The target was RlbA, a probable ribosome maturation protein from Bacillus subtilis. Its site combined a hydrophobic patch, built from a helix and nearby loop and strand residues, with a border rich in acidic side chains.

Target sequence: MANPISIDTEMITLGQFLKLADVIQSGGMAKWFLSEHEVLVNDEPDNRRGRKLYVGDVVEIEGFGSFQVVN

The binder was an antibody Fv with a heavy chain (HC) and a light chain (LC).

Starting sequences: VH: QVQLVQSGAEVKKPGSSVKVSCKASGYIFPFATYSWVRQAPGQGLEYLGIIAPAFGLANYNEKFKGRVTITADKSTSTAYMELSSLRSEDTAVYYCARSLLKTRSPTKGTNVWGQGTMVTVSS VL: DVVMTQSPLSLPVTLGQPASISCRSSQSLQDSEGSTSLYWFQQRPGQSPRRLIYKLSNRDSGVPDRFSGSGSGTDFTLKISRVEAEDVGVYYCMQTARGSITFGQGTKLEIK

Predicted complex (target, then binder):
Amino acid sequence: MANPISIDTEMITLGQFLKLADVIQSGGMAKWFLSEHEVLVNDEPDNRRGRKLYVGDVVEIEGFGSFQVVN
Amino acid sequence: QVQLVQSGAEVKKPGSSVKVSCKASGYIFPFATYSWVRQAPGQGLEYLGIIAPAFGLANYNEKFKGRVTITADKSTSTAYMELSSLRSEDTAVYYCARSLLKTRSPTKGTNVWGQGTMVTVSS
Amino acid sequence: DVVMTQSPLSLPVTLGQPASISCRSSQSLQDSEGSTSLYWFQQRPGQSPRRLIYKLSNRDSGVPDRFSGSGSGTDFTLKISRVEAEDVGVYYCMQTARGSITFGQGTKLEIK
Repeated sequence: MANPISIDTEMITLGQFLKLADVIQSGGMAKWFLSEHEVLVNDEPDNRRGRKLYVGDVVEIEGFGSFQVVN
Repeated sequence: QVQLVQSGAEVKKPGSSVKVSCKASGYIFPFATYSWVRQAPGQGLEYLGIIAPAFGLANYNEKFKGRVTITADKSTSTAYMELSSLRSEDTAVYYCARSLLKTRSPTKGTNVWGQGTMVTVSS
Repeated sequence: DVVMTQSPLSLPVTLGQPASISCRSSQSLQDSEGSTSLYWFQQRPGQSPRRLIYKLSNRDSGVPDRFSGSGSGTDFTLKISRVEAEDVGVYYCMQTARGSITFGQGTKLEIK
């Protein structure tokens, strides 16, 4: 079951999403977090900080849960 | 050389809490993940949860419904697992494990387990 | 939750012979690119567990090449090509898909 994370824009990057979802404590940590942890976007491996996410997209972080972009 | 040394055995009464420590040595503590797994006598392994100390991020097995809390103290290189509202079925050996899951970093992905901590819950 | 079922639960083997341990998941463990969130652990008598295999078929450092993991979808196998005395112990599969982590019930390997 994915934890819903609301965005108020059309799009958010994966790096920005990690901060919004409280996975990281600051935006500056995104590159470091993504270098260490396996991430799937819509069941596809994708660890790029700039990956664009839209409403309905699901981010899975192995061991730490699933998160869904909602509005 | 990474070692995980856990706190000693505990005997607890039902309804109380236990907090088990797991001190890491020989490695930079906050940059790995630490998981807790228990094993009741004669039984298999059961996952409790995980923490990434560098990010202040923890996740738990839903089965424990908020009875488990996993924390880390970066200044002492120690992870903790606290289990509350103890029941007799919580009697088990509790293990901490570094890098239970394989990380993207090969050098930080070495799997290491503590020696286990026996927790006995009886009246 | 994803249920992991191992068979056999007890596996007596003659030294030098192969052994095969099965693990079945209640749901597919593969992502869209075919990567599989399956791990194998060994627990020797009186010892803490250790990881043998990660992500289906990758051996951890220091794990002898007589251990191999394979499978797809929901059916997975750990094979030991020639069993040695130090291989005695309990073997567990573990899955990390679907936002949960669960172990199989274990397979006890012993020398007959």

All structures and binding effects described here were inferred by computation rather than observed. Numbering is sequential along each chain, and residues without an HC or LC label belong to the target. Each step was compared with the parent sequence, the best design up to that point.

The first step was HC Asn59→Leu/HC Leu101→Lys. The asparagine had hydrogen-bonded to the Gly63 backbone and touched Phe64, while the leucine had rested against Glu62. Given both changes, the binder was predicted to bind far worse, and they were dropped. No reliable complex could be modelled. Leucine cannot make the asparagine's side-chain hydrogen bond, but either change could have been responsible.

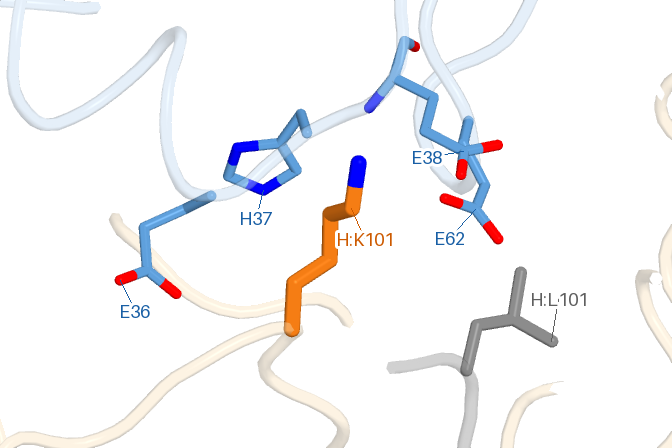
HC Leu101→Lys near Glu36, His37, Glu38 and Glu62, with the old binder overlaid on the new pose, the old side chain gray, the new one orange and target residues blue. Each close-up shows one of several predicted models, with close polar atoms joined by dashes; the description keeps to bonds found in a majority of the models.

Next came HC Lys108→Glu/LC Asp31→Glu. The lysine had formed a salt bridge with Glu36, and the aspartate had grazed Leu40, Asp43 and Pro45. In this variant, computed binding was far weaker than in the parent sequence, which was retained. The binder's placement became uncertain. Reversing the charge opposite Glu36 plausibly turned attraction into repulsion, though that change was not isolated.

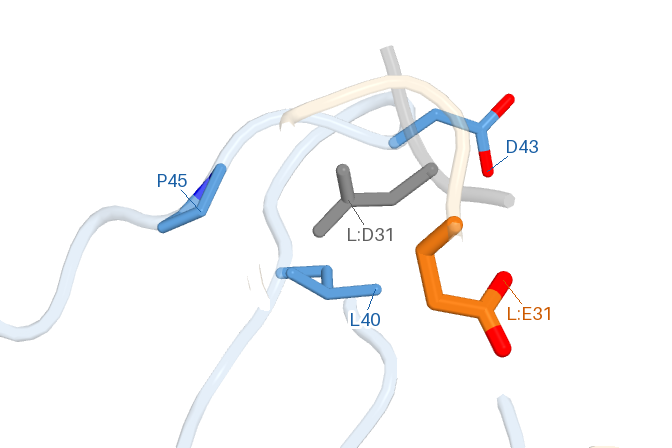
LC Asp31→Glu beside Leu40, Asp43 and Pro45.

HC Leu57→Ile altered a CDR-H2 residue that lay against Val23, Phe33 and Phe64. The prediction was no real difference in affinity, so leucine stayed. Isoleucine kept Val23 and Phe64 but lost Phe33. Elsewhere, LC Arg98 gained a salt bridge with Asp43 as LC Ser32 lost hydrogen bonds to it, and such shifts may have cancelled out.

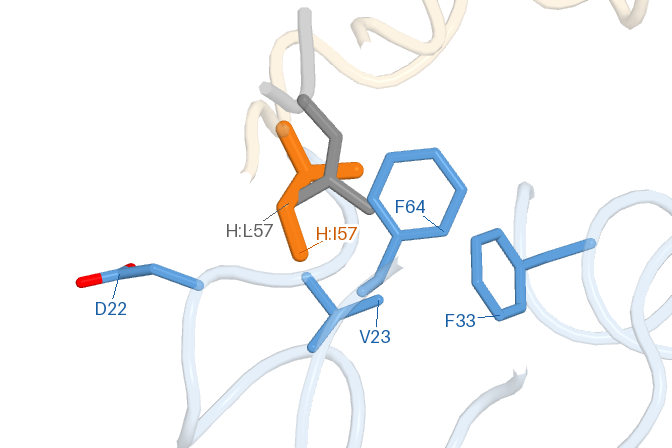
HC Leu57→Ile among Asp22, Val23, Phe33 and Phe64.

HC Thr33→Ile replaced a CDR-H1 threonine in contact with Phe64. With isoleucine there, the binder was expected to bind far worse, and the change was discarded. No dependable pose emerged. The position may have needed a polar group, or lacked room for a larger branched side chain.

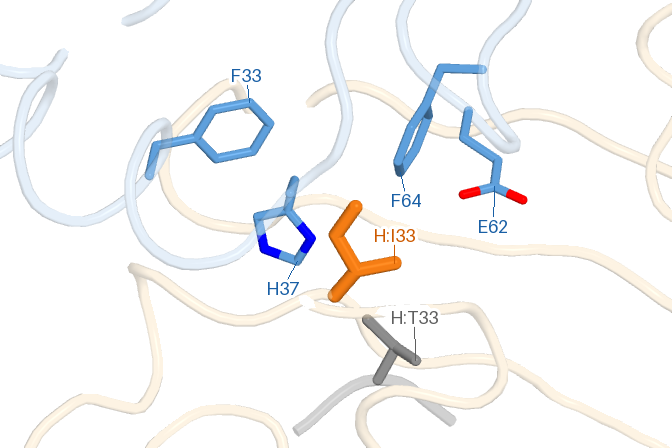
HC Thr33→Ile with Phe33, His37, Glu62 and Phe64.

HC Arg104→Val changed a CDR-H3 residue that ran along Ser35 through Glu38, hydrogen-bonding to Asn47 and the backbones of Leu34 and Glu36. Modelled binding was far weaker than in the parent sequence, so arginine remained. The complex could not be placed with confidence. A short, nonpolar valine presumably supplied neither the reach nor the hydrogen-bond donors suited to this helix end.

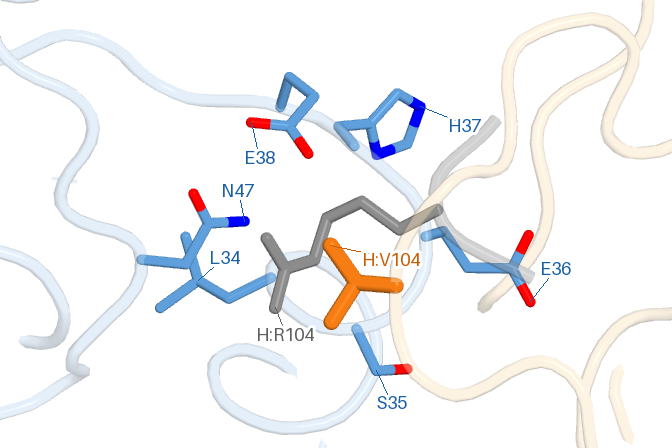
HC Arg104→Val beside Leu34 through Glu38 and Asn47.

In HC Phe31→Asn/LC Asp31→Asn, the original phenylalanine had leaned on Trp32, and the aspartate had lightly met Leu40, Asp43 and Pro45. The forecast was a loss of affinity, and neither change was kept. Without a trustworthy structure, the loss could not be traced to either position.

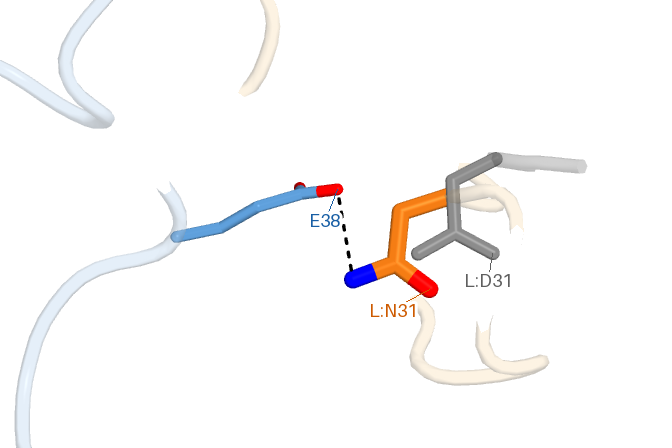
LC Asp31→Asn near Glu38, with the old binder overlaid on the new pose.

HC Phe55→Arg exchanged a CDR-H2 ring nestled among Ile24, Met29, Trp32 and Phe33. Given arginine, the binder was predicted to bind far worse, and phenylalanine stayed. The new contacts could not be resolved. A charged group was probably a poor substitute in such nonpolar surroundings, where it would shed water with little compensation.

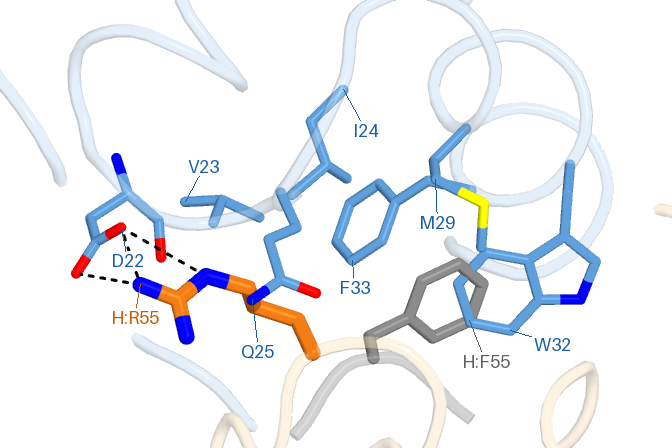
HC Phe55→Arg with target residues including Ile24, Met29, Trp32 and Phe33.

The following step was HC Ile51→Leu/LC Glu33→Lys. The isoleucine had only brushed Phe64, while the glutamate had touched Pro45 and the like-charged Glu44. Computed binding was weaker than in the parent sequence, and the pair was set aside. Leucine still brushed Phe64 and lysine formed a salt bridge with Glu44, but the bridge from HC Lys108 to Glu36 and a backbone hydrogen bond from LC Ser32 to Asp43 disappeared. Those losses may have outweighed the new charge pair.

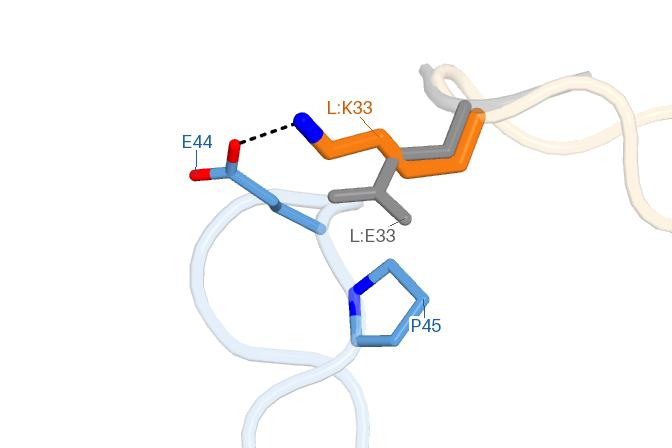
LC Glu33→Lys beside Glu44 and Pro45.

LC Asp31→Trp put a large ring in CDR-L1, where aspartate had skimmed Leu40, Asp43 and Pro45. The prediction was lower affinity, so the parent sequence stood. No well-defined complex resulted. The aspartate's light contacts apparently did not mean there was room to fill, or it may have helped shape its loop.

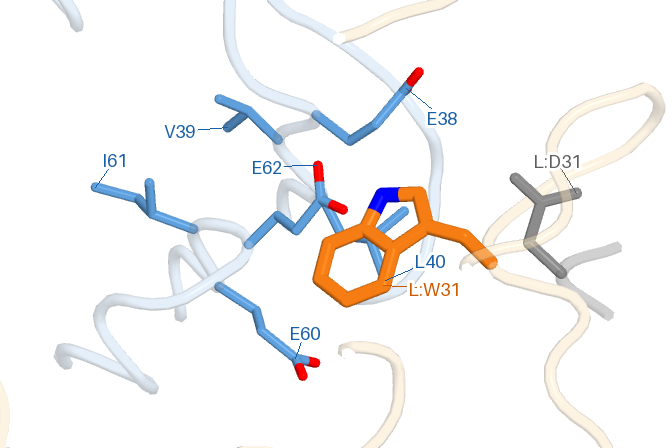
LC Asp31→Trp near Glu38 through Leu40 and Glu60 through Glu62, with the old binder overlaid on the new pose.

LC Glu33→Val removed the negative charge that lay against Glu44 and Pro45. With this change, the binder was expected to bind far worse, and it was not adopted. The pose was too uncertain to explain why. Any relief from repulsion was evidently insufficient, perhaps because this loop position suited a long polar residue better than a branched hydrophobic one.

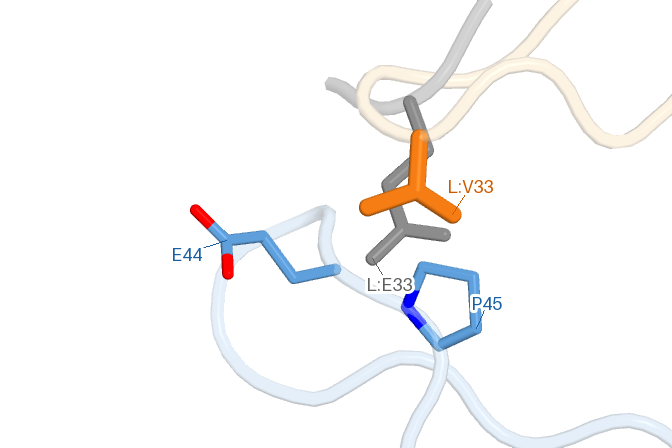
LC Glu33→Val next to Glu44 and Pro45.

HC Gly56→Glu/HC Ala58→Thr altered CDR-H2, where the glycine had made no consistent contact and the alanine had just reached Phe64. In this variant, predicted binding was stronger, and both changes entered the parent sequence. Glutamate lightly touched Gln25, while threonine stayed at the edge of Phe64. The added contact or a steadier loop may have helped, but the contributions could not be separated.

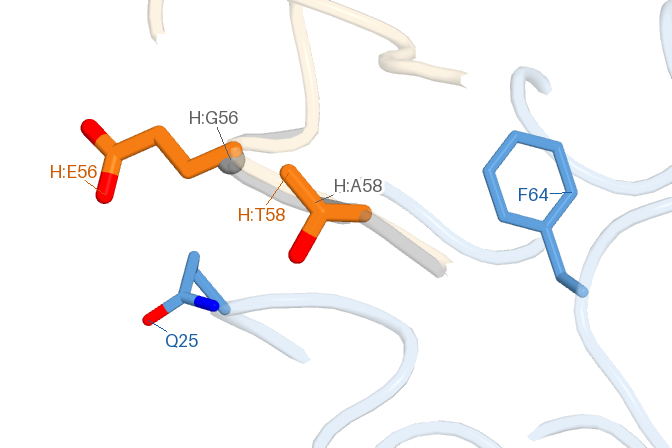
HC Gly56→Glu/HC Ala58→Thr with Gln25 and Phe64.

HC Pro30→Ile replaced a CDR-H1 proline that had no lasting contact with the target. The forecast was a large loss of affinity, and proline was retained. The binder no longer had a convincing modelled position. Because proline restricts the backbone, it may have acted indirectly by holding the loop in shape.

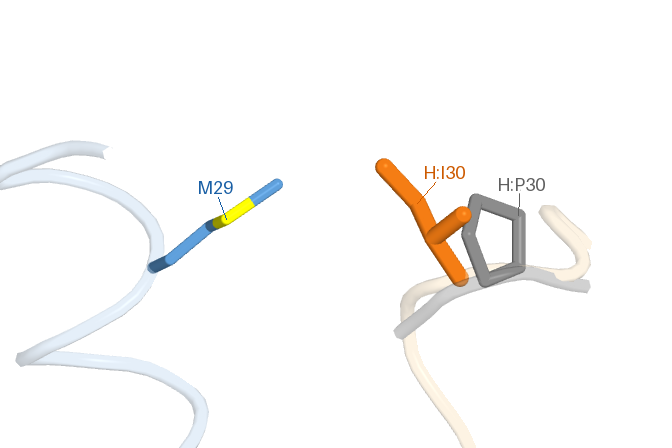
HC Pro30→Ile near Met29, with the old binder overlaid on the new pose.

HC Thr33→Asp returned to the threonine that rested on Phe64. Given aspartate, the binder was predicted to bind far better, and this variant became the parent sequence. Aspartate preserved the Phe64 contact and added a hydrogen bond to His37. Together with the isoleucine result, this suggested that the position favored a compact polar group able to pair with the histidine.

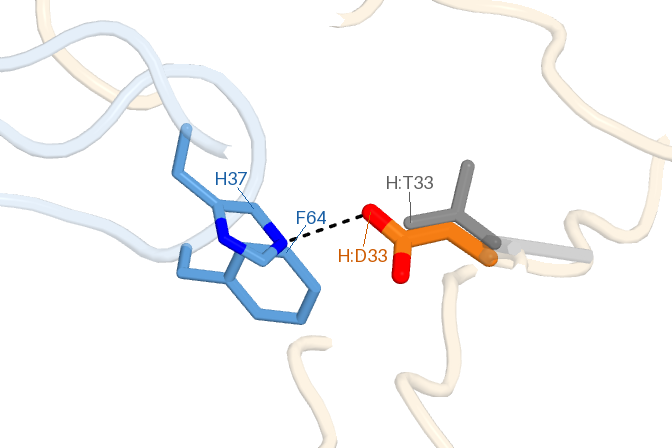
HC Thr33→Asp with His37 and Phe64.

HC Arg104→Val/LC Asp31→Asn followed. In the current parent sequence, the arginine gripped the helix end and formed a salt bridge with Glu38, while the aspartate sat against Leu40, Asp43 and Pro45. The variant's modelled binding was weaker, and it was dropped. Valine touched Ser35, Glu36 and His37 without the arginine's polar bonds, and asparagine retained only Asp43. HC Thr103 and HC Ser105 gained hydrogen bonds to Glu36, but LC Arg98 lost its links to Asp43 and Glu60. Losses on either chain could have contributed.

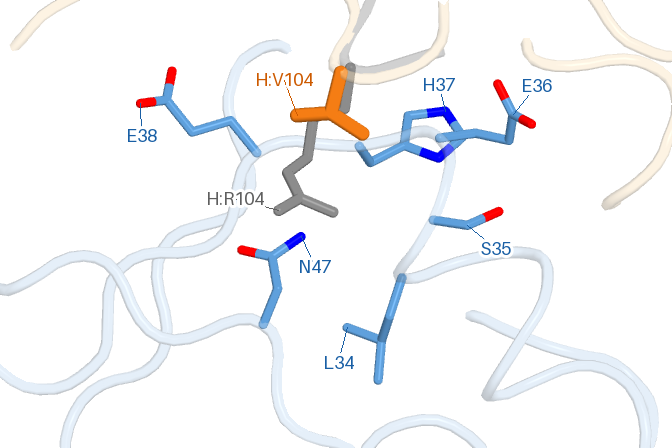
HC Arg104→Val alongside Leu34 through Glu38 and Asn47.

HC Ala52→Phe enlarged a small CDR-H2 residue that abutted Phe64. The prediction was a steep fall in affinity, so alanine stayed. The ring reached Phe33 and His37 as well as Phe64, but HC Ala54 and HC Phe55 lost Trp32, and HC Phe55 also lost His37. The added bulk probably displaced its neighbors from the helix.

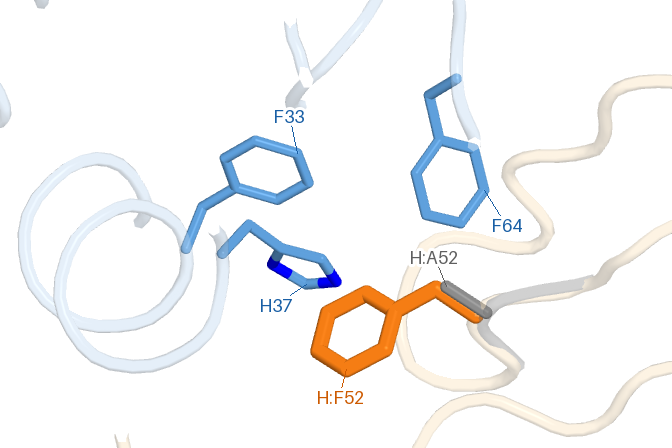
HC Ala52→Phe among Phe33, His37 and Phe64.

HC Phe31→Asp substituted a small acid for the CDR-H1 ring lying on Trp32. With this change, the binder was expected to bind better, and it was carried forward. Aspartate made only glancing contact with Trp32, so the contacts did not explain the gain. The ring was apparently dispensable in this background.

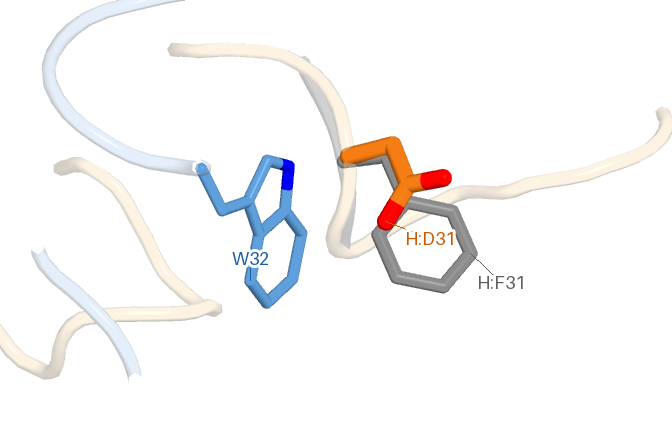
HC Phe31→Asp beside Trp32.

HC Asn59→Val/LC Tyr39→Arg changed the asparagine that bonded to the Gly63 backbone and touched Phe64, along with a tyrosine hydrogen-bonded to Glu62. Computed binding was weaker than in the parent sequence, and both changes were discarded. Valine kept only Phe64, while the new arginine formed a salt bridge with Glu62. Further bridges appeared at Glu36 and Glu38, but HC Arg104 lost its hydrogen bonds to the Leu34 and Glu36 backbones. The extra charge pairs seemingly did not replace the bonds to the target's main chain.

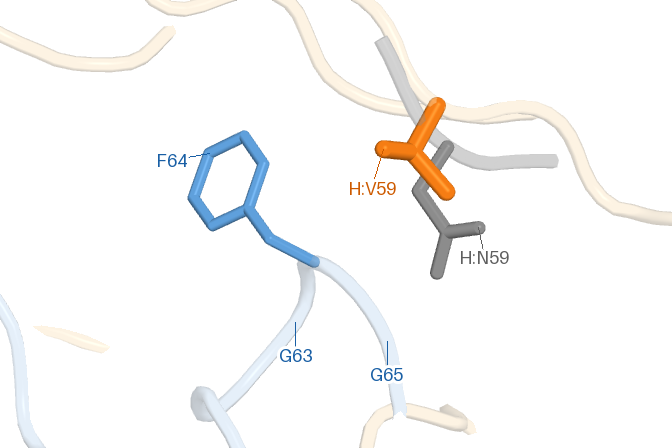
HC Asn59→Val with Gly63, Phe64 and Gly65.

LC Gly99→Tyr added a ring in CDR-L3, where glycine had faintly contacted Glu60, Gly65 and Ser66. The forecast was essentially unchanged affinity, and glycine was kept. Tyrosine merely grazed Met1, while HC Arg104 lost its bridge to Glu38 and CDR-L1 contacts shifted. The ring seemed to have little useful surface to cover.

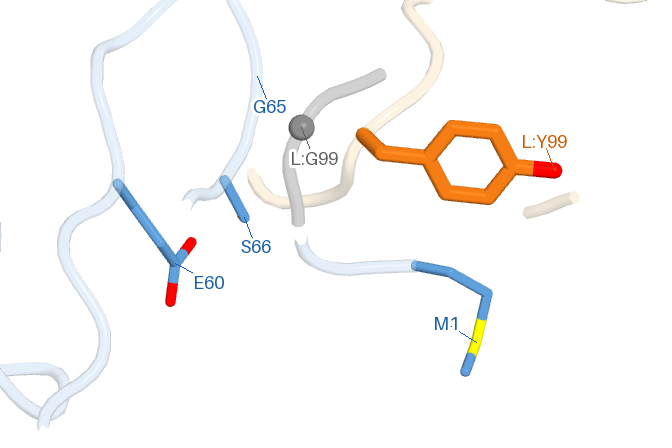
LC Gly99→Tyr with Met1, Glu60, Gly65 and Ser66.

The best design overall carried HC Phe31→Asp/HC Thr33→Asp/HC Gly56→Glu/HC Ala58→Thr and an unchanged light chain. It was predicted to bind far better than the starting design, through a confidently modelled interface.

Final sequences: VH: QVQLVQSGAEVKKPGSSVKVSCKASGYIFPDADYSWVRQAPGQGLEYLGIIAPAFELTNYNEKFKGRVTITADKSTSTAYMELSSLRSEDTAVYYCARSLLKTRSPTKGTNVWGQGTMVTVSS VL: DVVMTQSPLSLPVTLGQPASISCRSSQSLQDSEGSTSLYWFQQRPGQSPRRLIYKLSNRDSGVPDRFSGSGSGTDFTLKISRVEAEDVGVYYCMQTARGSITFGQGTKLEIK

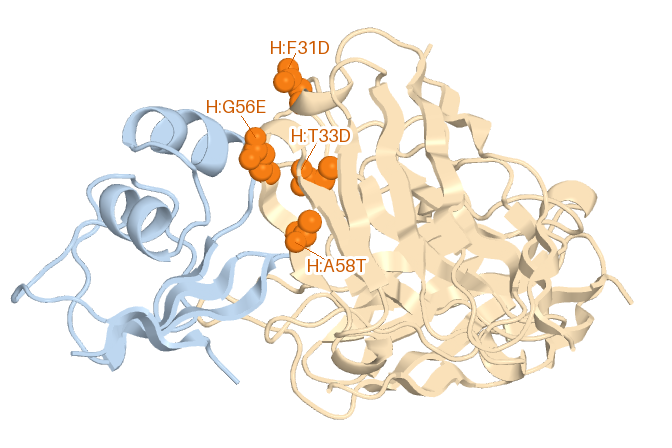
The whole final complex, with the target pale blue, the binder pale orange and side chains that differ from the start as orange spheres.

Taken together, the predictions favored a closely fitted hydrophobic center. An aromatic ring at HC position 55 covered Ile24, Met29, Trp32 and Phe33, while HC Ile50, a small HC Ala52 and leucine or isoleucine at HC position 57 met Phe64. Beside that center, aspartate at HC position 33, hydrogen-bonded to His37, gave the largest predicted gain. Aspartate at HC position 31 was also favored, as were HC Glu56 and HC Thr58 as a pair.

Around the acidic border, the predictions favored the long, hydrogen-bonding HC Arg104 at the helix end. The preferred design also kept HC Lys108 opposite Glu36, HC Asn59 bonded to Gly63, LC Ser32 bonded to Asp43, and LC Tyr39, LC Lys55 and LC Thr96 around Glu62, although none of these was tested alone. The changes to avoid were a positive charge at HC position 55, bulk at HC position 52 or LC position 31, and branched hydrophobic residues at HC positions 30, 33 and 104 or LC position 33. Variants that gained salt bridges while giving up hydrogen bonds to the target's backbone were also predicted to bind more weakly.